The target is MT1309, an uncharacterized protein from Mycobacterium tuberculosis. The site is a mostly helical surface in the C-terminal half of the sequence shown, and the binder is a nanobody.

Target sequence: AAIGLAVATAGTAGANTKDEAFIAQMESIGVTFSSPQVATQQAQLVCKKLASGETGTEIAEEVLSQTNLTTKQAAYFVVDATKAYCPQYASQLT

Starting nanobody: QLQLVESGGGLVQAGGSMRLSCAASGTISDAIMGWHRQAPGKQRELVARIIAILTSYDDSVKGRFTISRDNTKNTVYLQMNSLKVEDTAVYYCAAATRPGRSLGDGFFTYWGQGTQVTVSS

Structure prediction before any mutation:
Amino acid sequence: AAIGLAVATAGTAGANTKDEAFIAQMESIGVTFSSPQVATQQAQLVCKKLASGETGTEIAEEVLSQTNLTTKQAAYFVVDATKAYCPQYASQLT
Amino acid sequence: QLQLVESGGGLVQAGGSMRLSCAASGTISDAIMGWHRQAPGKQRELVARIIAILTSYDDSVKGRFTISRDNTKNTVYLQMNSLKVEDTAVYYCAAATRPGRSLGDGFFTYWGQGTQVTVSS
């Protein structure tokens, strides 16, 4: 693709630009997903937990307890998922 | 072994401001950092927590206190504004490098010795 922030490669056909941008942001800090569908599902879980009243730090701690991510990776996963899929919660994270 | 040393406490009038510092003996860039406080006769309570760029606060201090950090100085700060007499406590800096099992305040495994904050009316 010749367009700005989100670049689709030949191997990523079918993902929308928002999903591609989120996945690229995560890959840039060493976080990968097994598929775009898994990435979207995990990001929506962040949004569901925020809607239920969990704080960003609580969600990041849960991610850290369930994964080998660093604190930076877990924190940016929460932030970037929120900005991409439920931006109404972004201001309460920092 | 991470060591934490708090400073900046003292006496302040209600409505005033104070900034606490927590100097760490090593890198804190991948650490979960927190400020806790313990008033006389009360249990120690979490005041603020920071994980990379994420922050959270106890409701009693939200909007008045700000946690921040400077990774180049291995230092965490607590800016306390609009101080109230009920903010009087010993303030502790704490750190954890992974969520896990801890014998003390659950999550945090490294603790400073504390700095006294006294808010006078």
């Amino acid at each position: 693709a010749a367009i700005g922030l989100a670049v689709a490669t030949a191997g990523t056909a079918g993902a929308n630009t928002k999903d591609e941008a989120f996945i690229a942001q995560m890959e840039s800090i060493g976080v990968t997903f097994s598929s775009p569908q898994v990435a979207t599902q995990q990001a929506q879980l962040v949004c569901k937990k925020l809607a239920s009243g969990e704080t960003g730090t609580e969600i990041a701690e849960e991610v850290l307890s369930q994964t080998n991510l660093t604190t930076k990776q877990a924190a940016y996963f929460v932030v970037d998922a929120t900005k991409a899929y439920c931006p109404q919660y972004a201001s309460q994270l920092t | 072994q991470l060591q934490l040393v708090e400073s900046g406490g003292g006496l302040v009038q209600a409505g005033g401001s104070m900034r606490l510092s927590c100097a760490a003996s090593g890198t804190i860039s991948d650490a979960i950092m927190g400020w806790h406080r313990q008033a006389p006769g009360k249990q120690r309570e979490l005041v603020a927590r920071i994980i990379a760029i994420l922050t959270s606060y106890d409701d009693s201090v939200k909007g008045r206190f700000t946690i921040s950090r400077d990774n180049t100085k291995n230092t965490v700060y607590l800016q306390m504004n609009s101080l109230k007499v009920e903010d009087t406590a010993v303030y502790y800096c704490a750190a954890a490098t992974r969520p896990g099992r801890s014998l003390g305040d659950g999550f945090f495994t490294y603790w400073g010795q504390g700095t006294q904050v006294t808010v006078s009316s």

Every structure here, and every gain, loss or lack of effect, is a computational estimate rather than a measurement. Numbering runs sequentially along each chain, without an antibody scheme, and residues belong to the binder unless marked as the target's.

At the start, CDR2 lays I51, I53 and L54 against the target helices, while R49 forms a salt bridge with target E61. D30 in CDR1 hydrogen-bonds to target T71, and R98 in CDR3 to the target backbone. Each round mutates the working design, the best one so far.

Round 1 makes A31->S in CDR1, where alanine only grazes target T71. Predicted binding is unchanged, and the mutation is dropped. Serine is just as peripheral, and the neighbouring D30 loses its hold on target T71 at no evident cost.

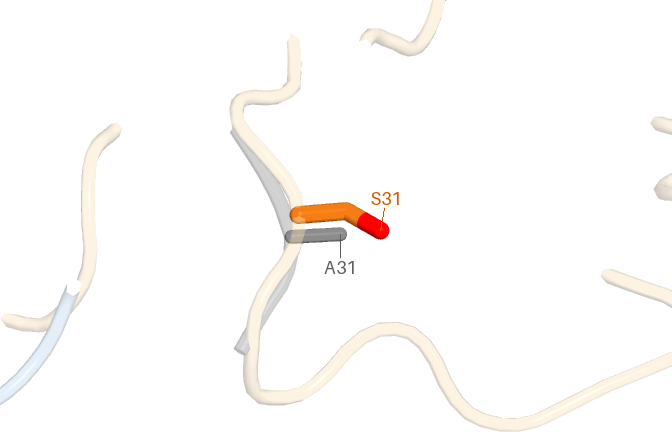
A31->S, with the old side chain gray and the new one orange; target residues, blue in close-ups, are too distant to appear here. These views use one predicted model apiece and draw its polar contacts as dashes; a bond that most other predictions lack is treated as absent in the text.

Round 2 tries A52->D in CDR2, at an alanine lightly touching target T71, K72 and A75. The modelled interface improves greatly, and D52 enters the working design. Aspartate sits against target K72 and A75, while I32 gains contact with target L64. A closer fit and a negative charge near the lysine probably contribute, although no salt bridge is seen.

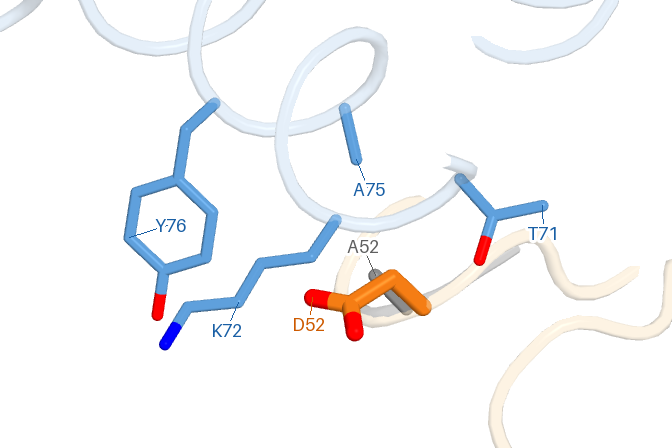
A52->D beside target T71, K72, A75 and Y76.

Round 3 combines D30->N, A31->S and F107->Y. D30 touches target T70 and hydrogen-bonds to target T71, which A31 skims, and F107 rests on target E61. Predicted binding stays about level, so none is kept. Asparagine preserves the hydrogen bonds, suggesting that they need no charge, while Y107 makes only faint contact with target E61.

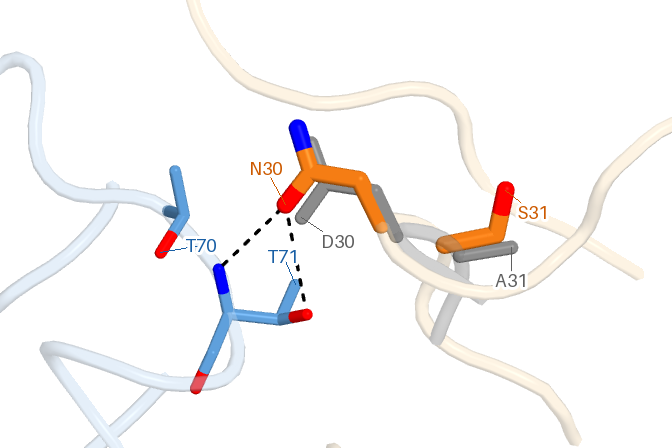
D30->N and A31->S near target T70 and T71.

Round 4 introduces S29->Q, D52->Q and P99->W. S29 brushes target T71, D52 meets target K72 and A75, and P99 lies on target L64. The set is expected to hurt and is discarded. Q52 keeps those contacts and adds a hydrogen bond to target T71, which W99 also reaches. The lost charge beside the lysine may outweigh these additions, though the mutations cannot be separated.

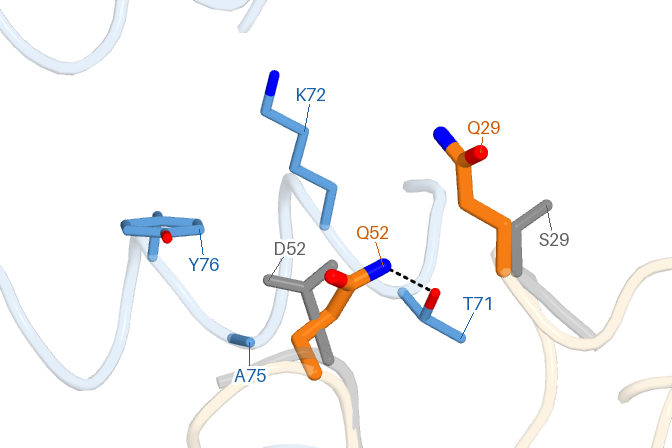
D52->Q and S29->Q with target T71, K72, A75 and Y76.

Round 5 makes D52->G, I53->V and R101->K. D52 leans on target K72 and A75, I53 covers target Y76, V79 and T94, and R101 has no steady partner. Predicted binding is sharply reduced, and the working design stands. Glycine loses target K72 and valine loses target V79, so trimming these adjacent side chains plausibly leaves CDR2 underpacked as well as removing its acidic group.

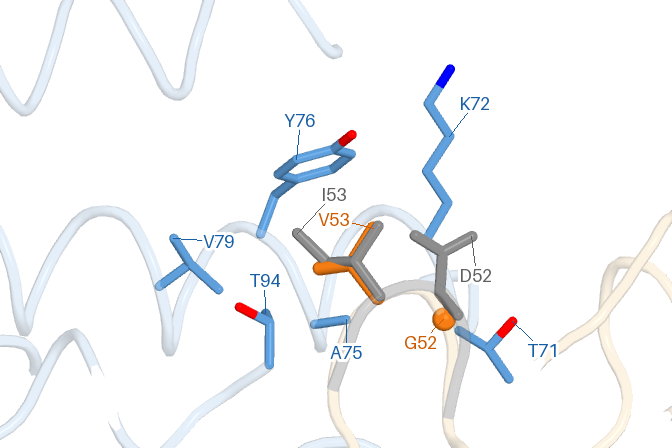
I53->V and D52->G facing target K72, A75, Y76 and V79.

Round 6 brings R49->H, L54->F and S56->I. All three original residues contact target T57, S56 through a hydrogen bond, and L54 also nestles among target A75, V78, V79 and L93. The modelled interface deteriorates severely, and the set is rejected. The binder can no longer be placed reliably, so its contacts are unknown. Crowding at position 54 and loss of the serine hydroxyl are possible causes.

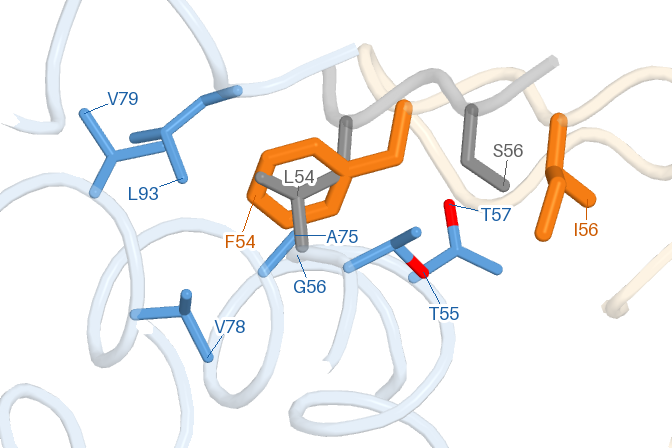
L54->F and S56->I with target T55, T57, A75, V78, V79 and L93.

Round 7 tests I53->L, S56->N and S102->Y. I53 spans target Y76, V79 and T94, S56 meets target T55 and T57, and S102 has no lasting contact. Predicted binding is reduced, and nothing carries forward. L53 misses target T94, N56 lacks the hydrogen bond to target T57, and Y102 finds no partner. The CDR2 losses suggest that even conservative replacements can disturb this fit.

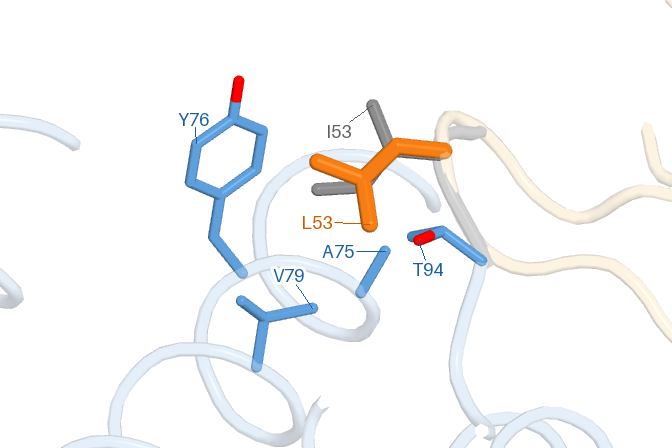
I53->L against target A75, Y76, V79 and T94.

Round 8 makes A31->H, again at the fringe of target T71. The expected effect is neutral, and alanine stays. Histidine engages the target no more than alanine or serine does, probably because this position lies at the rim of the interface.

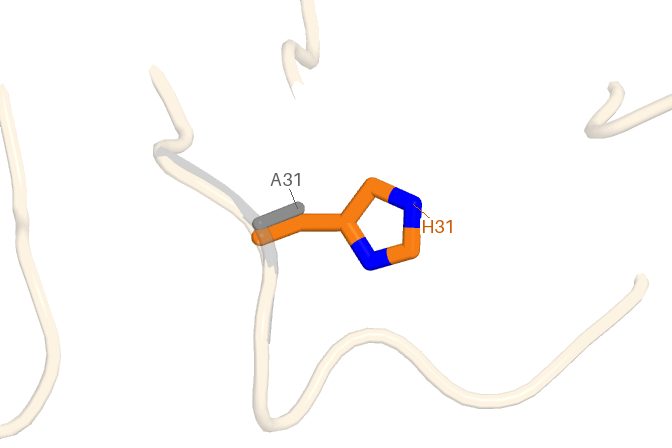
A31->H, with no target residue near enough to draw.

Round 9 combines D30->Q, I53->W and L54->W. D30 hydrogen-bonds to target T71, while I53 and L54 cover the hydrophobic patch around target V79. Predicted binding falls steeply, and the mutations are dropped. No trustworthy binding pose emerges. Two indole rings may be too bulky for a surface that accommodates branched aliphatic side chains, though the longer residue at 30 could also matter.

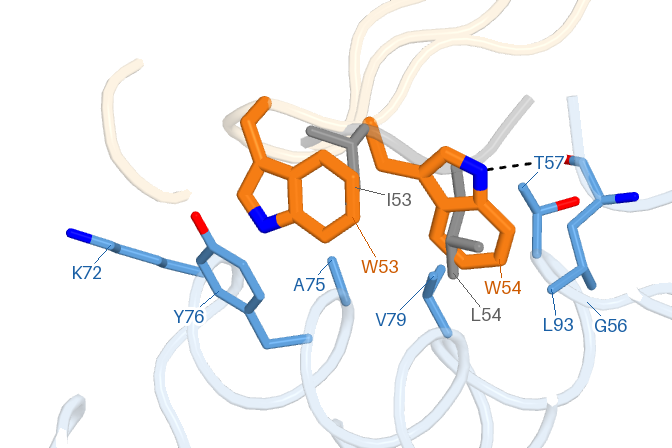
L54->W and I53->W with target T57, A75, Y76, V79 and L93.

Round 10 tries D30->N, L103->T and F107->Y. D30 engages target T70 and T71, L103 has no steady partner, and F107 lies against target E61. The modelled interface improves slightly, and all three join the working design. N30 retains the contacts of aspartate, T103 skims target E61 and E62, and Y107 hydrogen-bonds to target E61. That bond may explain the gain, but the same tyrosine does not form it in round 3, so it seems to depend on context.

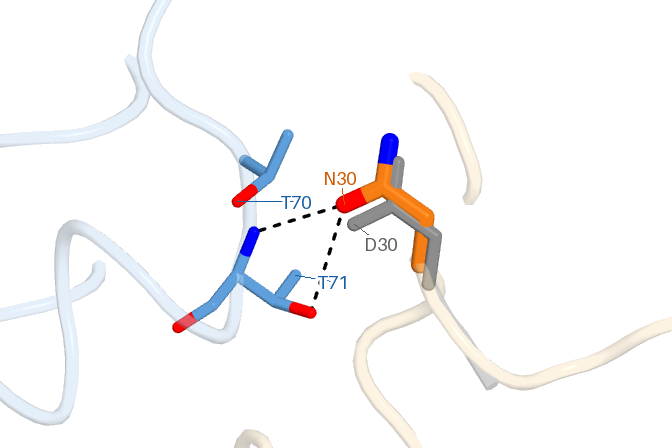
D30->N beside target T70 and T71.

Round 11 makes L54->W, T55->Q and G100->Q. L54 sits among target T57, A75, V78 and L93, binder T55 pairs backbone to backbone with target L93, and G100 grazes target E61 and S65. Together they are expected to hurt badly and are not retained. The pose becomes uncertain, as in both earlier sets with an aromatic residue at 54. This points to a size limit there, although no variant tests it alone.

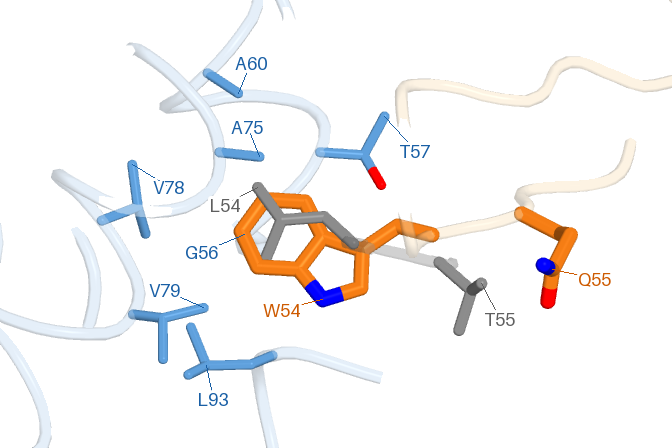
L54->W and T55->Q with target T57, A75, V78, V79 and L93.

Round 12 introduces I53->V, S102->T and T103->V. I53 contacts target Y76, V79 and T94, while the other two hover near target E61. Predicted binding is essentially unchanged, and the working design stays. V53 holds only target Y76, but V103 reaches target E58 and R101 hydrogen-bonds to target S65. Unless those gains mask a cost, valine is tolerable at 53, which casts suspicion on D52->G in round 5.

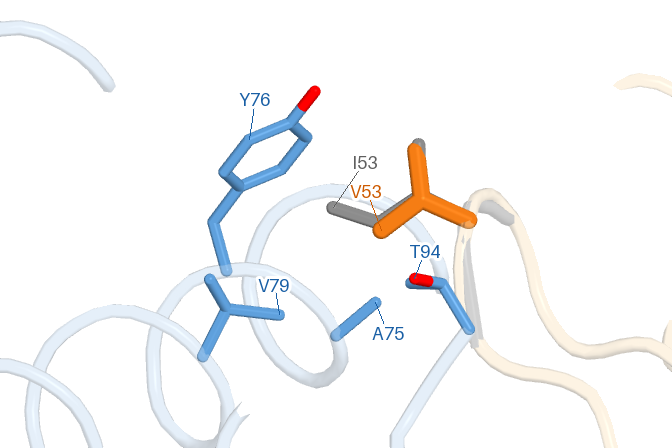
I53->V near target A75, Y76, V79 and T94.

Round 13 tests T97->I at a CDR3 residue with no stable target contact. The modelled interface is no better or worse, so the mutation is set aside. Isoleucine also stays clear of the target. R101 gains hydrogen bonds to the backbone of target S65 and Q66, perhaps offsetting contacts lost by R49 and P99.

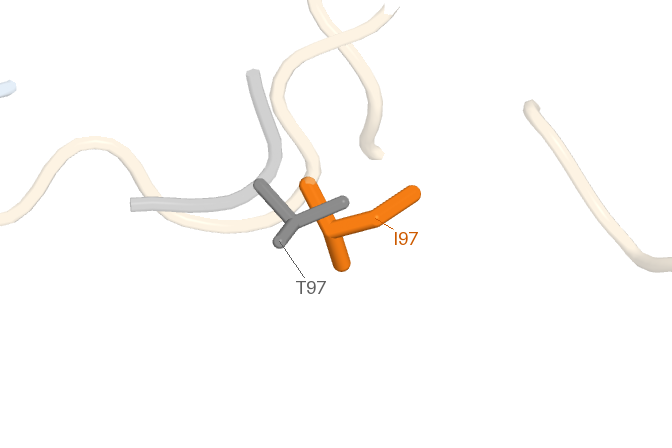
T97->I, with no target residue within drawing range.

Round 14 makes N30->D, D52->S and Y107->F. N30 hydrogen-bonds to target T71, D52 adjoins target K72 and A75, and Y107 hydrogen-bonds to target E61. Predicted binding is greatly reduced, and the set is discarded. D30 keeps its hydrogen bonds, but S52 hardly reaches the helix and F107 leaves the target. D105 also comes close to target E58, so charge repulsion may compound the lost contacts.

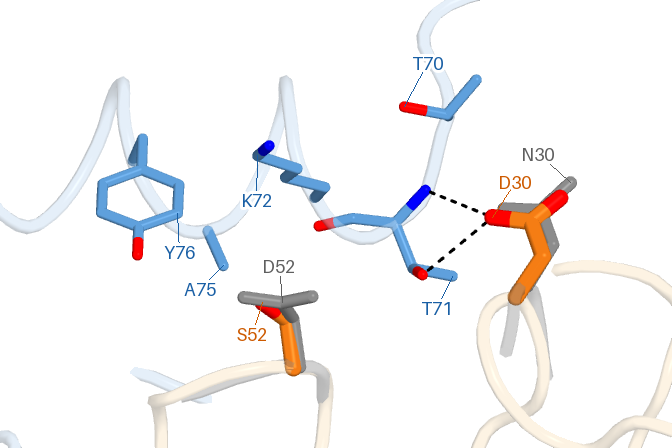
D52->S and N30->D with target T70, T71, K72 and A75.

Round 15 pairs D52->S and Y107->F with R101->K. D52 and Y107 start from the same contacts, and R101 brushes target S65. The modelled interface deteriorates, and the working design is retained. K101 reaches target N68, but S52 again sits loosely and F107 again loses target E61. The repeated pattern implicates one or both of the shared mutations.

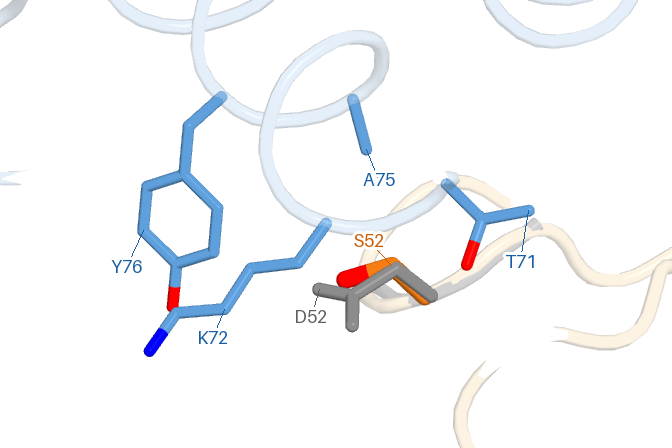
D52->S facing target T71, K72, A75 and Y76.

Round 16 combines N30->D, P99->S and R101->G. N30 meets target T70 and T71, P99 rests on target L64, and R101 lies at the edge of target S65. A large drop in predicted binding rules the set out. The pose is too uncertain to read contacts from. Since earlier designs accommodate D30, a likelier cause is a floppier CDR3, which loses a proline and gains a glycine.

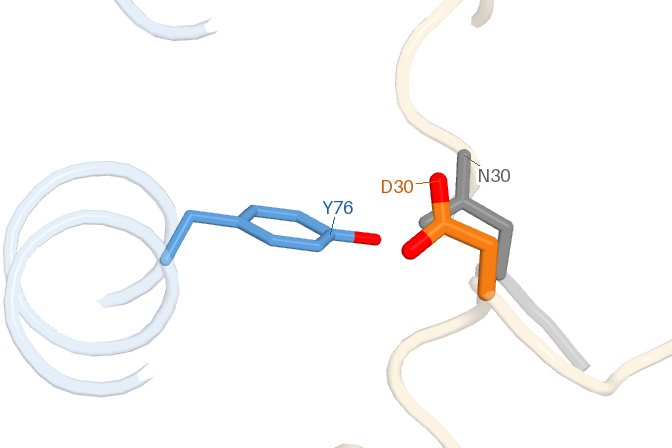
N30->D with target Y76, the old binder superimposed on the new pose.

Round 17 tries A31->S, T97->I and T109->Y. A31 grazes target T71, and neither threonine has a steady target partner. The combination is expected to help slightly and becomes the working design. The new side chains add no contacts themselves. Elsewhere, R98 gains hydrogen bonds to the backbone of target L64 and T67, and I32 reaches target E61, while some other contacts fade. The benefit may come indirectly through loop shape and cannot be assigned to one mutation.

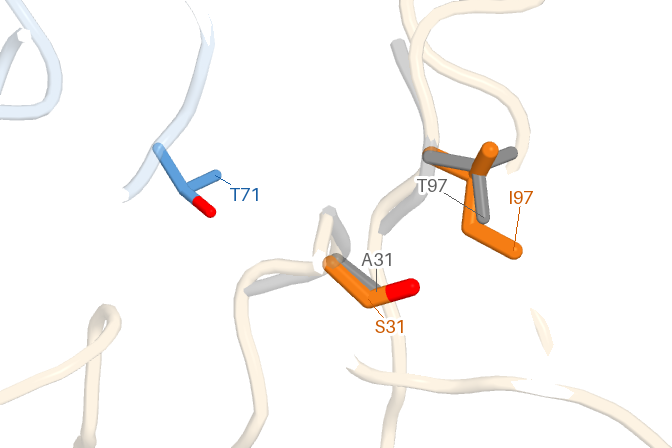
A31->S and T97->I with target T71.

Round 18 makes R49->T, S56->L and R101->T. R49 forms the salt bridge with target E61, S56 hydrogen-bonds to target T57, and R101 now bonds to the backbone of target N68. The modelled interface deteriorates sharply, and none is adopted. With no dependable pose, the cause is open, but threonine cannot supply arginine's reach or charge, and leucine has no hydroxyl to offer.

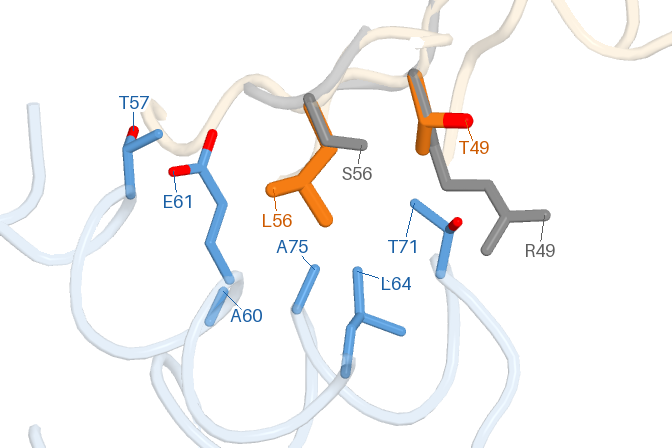
S56->L and R49->T with target T57, A60, E61 and L64, the old binder overlaid on the new pose.

Round 19 introduces S31->N, R98->S and T103->Q. S31 skims target T71, R98 hydrogen-bonds to the backbone of target L64, T67 and L69, and T103 touches target Q66. Predicted binding is reduced, so the working design stands. N31 remains peripheral, S98 loses the hydrogen bonds, and Q103 has no steady contact. Losing arginine is the likeliest cause, since its long side chain can donate to several carbonyls where the target helix ends.

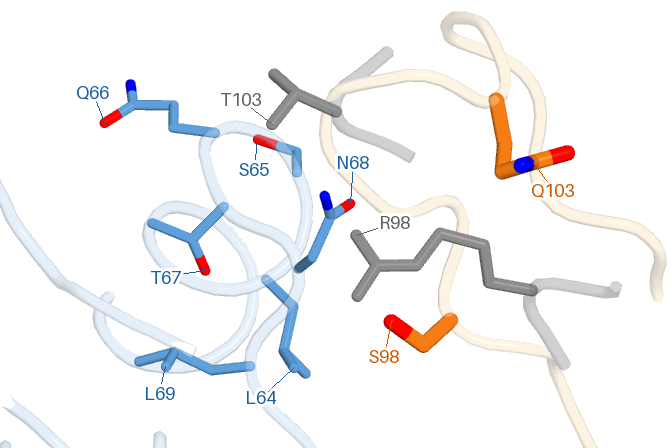
R98->S and T103->Q along target L64 to L69.

The best design overall comes from round 17 and carries D30->N, A31->S, A52->D, T97->I, L103->T, F107->Y and T109->Y. Its predicted binding is greatly improved over the start, and its interface is modelled with confidence.

Final nanobody: QLQLVESGGGLVQAGGSMRLSCAASGTISNSIMGWHRQAPGKQRELVARIIDILTSYDDSVKGRFTISRDNTKNTVYLQMNSLKVEDTAVYYCAAAIRPGRSTGDGYFYYWGQGTQVTVSS

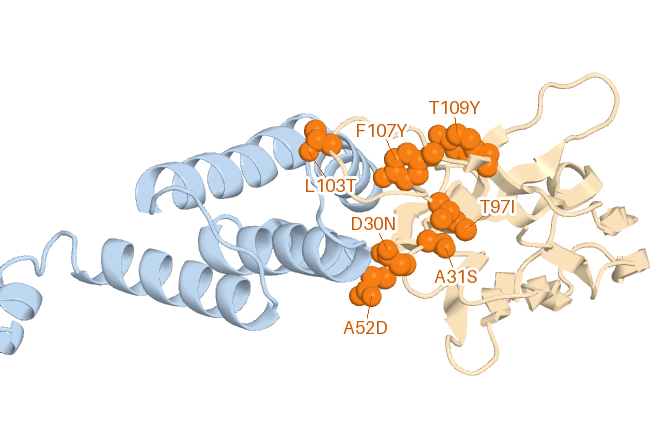
The whole final complex, with the target pale blue, the binder pale orange and side chains that differ from the start as orange spheres.

The predictions favor a binder centred on CDR2. The clearest preference is aspartate at 52, beside target K72 and A75, the only large gain traced to a single mutation. Around it, they favor aliphatic side chains: I51 against target T57, E61 and T71, isoleucine or perhaps valine at 53 on target Y76, and leucine at 54 among target A75, V78, V79 and L93. The backbone of binder T55 secures this stretch to target L93.

The favored polar contacts, inferred mostly from combined mutations, are arginine at 49 for target E61, a small hydroxyl at 56 for target T57, asparagine or aspartate at 30 for target T71, and arginine at 98 for the backbone of target L64, T67 and L69. Tyrosine may have a modest edge at 107, while position 31 is permissive. The changes to avoid are those that accompany reduced predicted binding: neutral residues at 52, aromatic bulk at 54, larger side chains at 56, shortening R49 or R98, and loosening CDR3 around P99.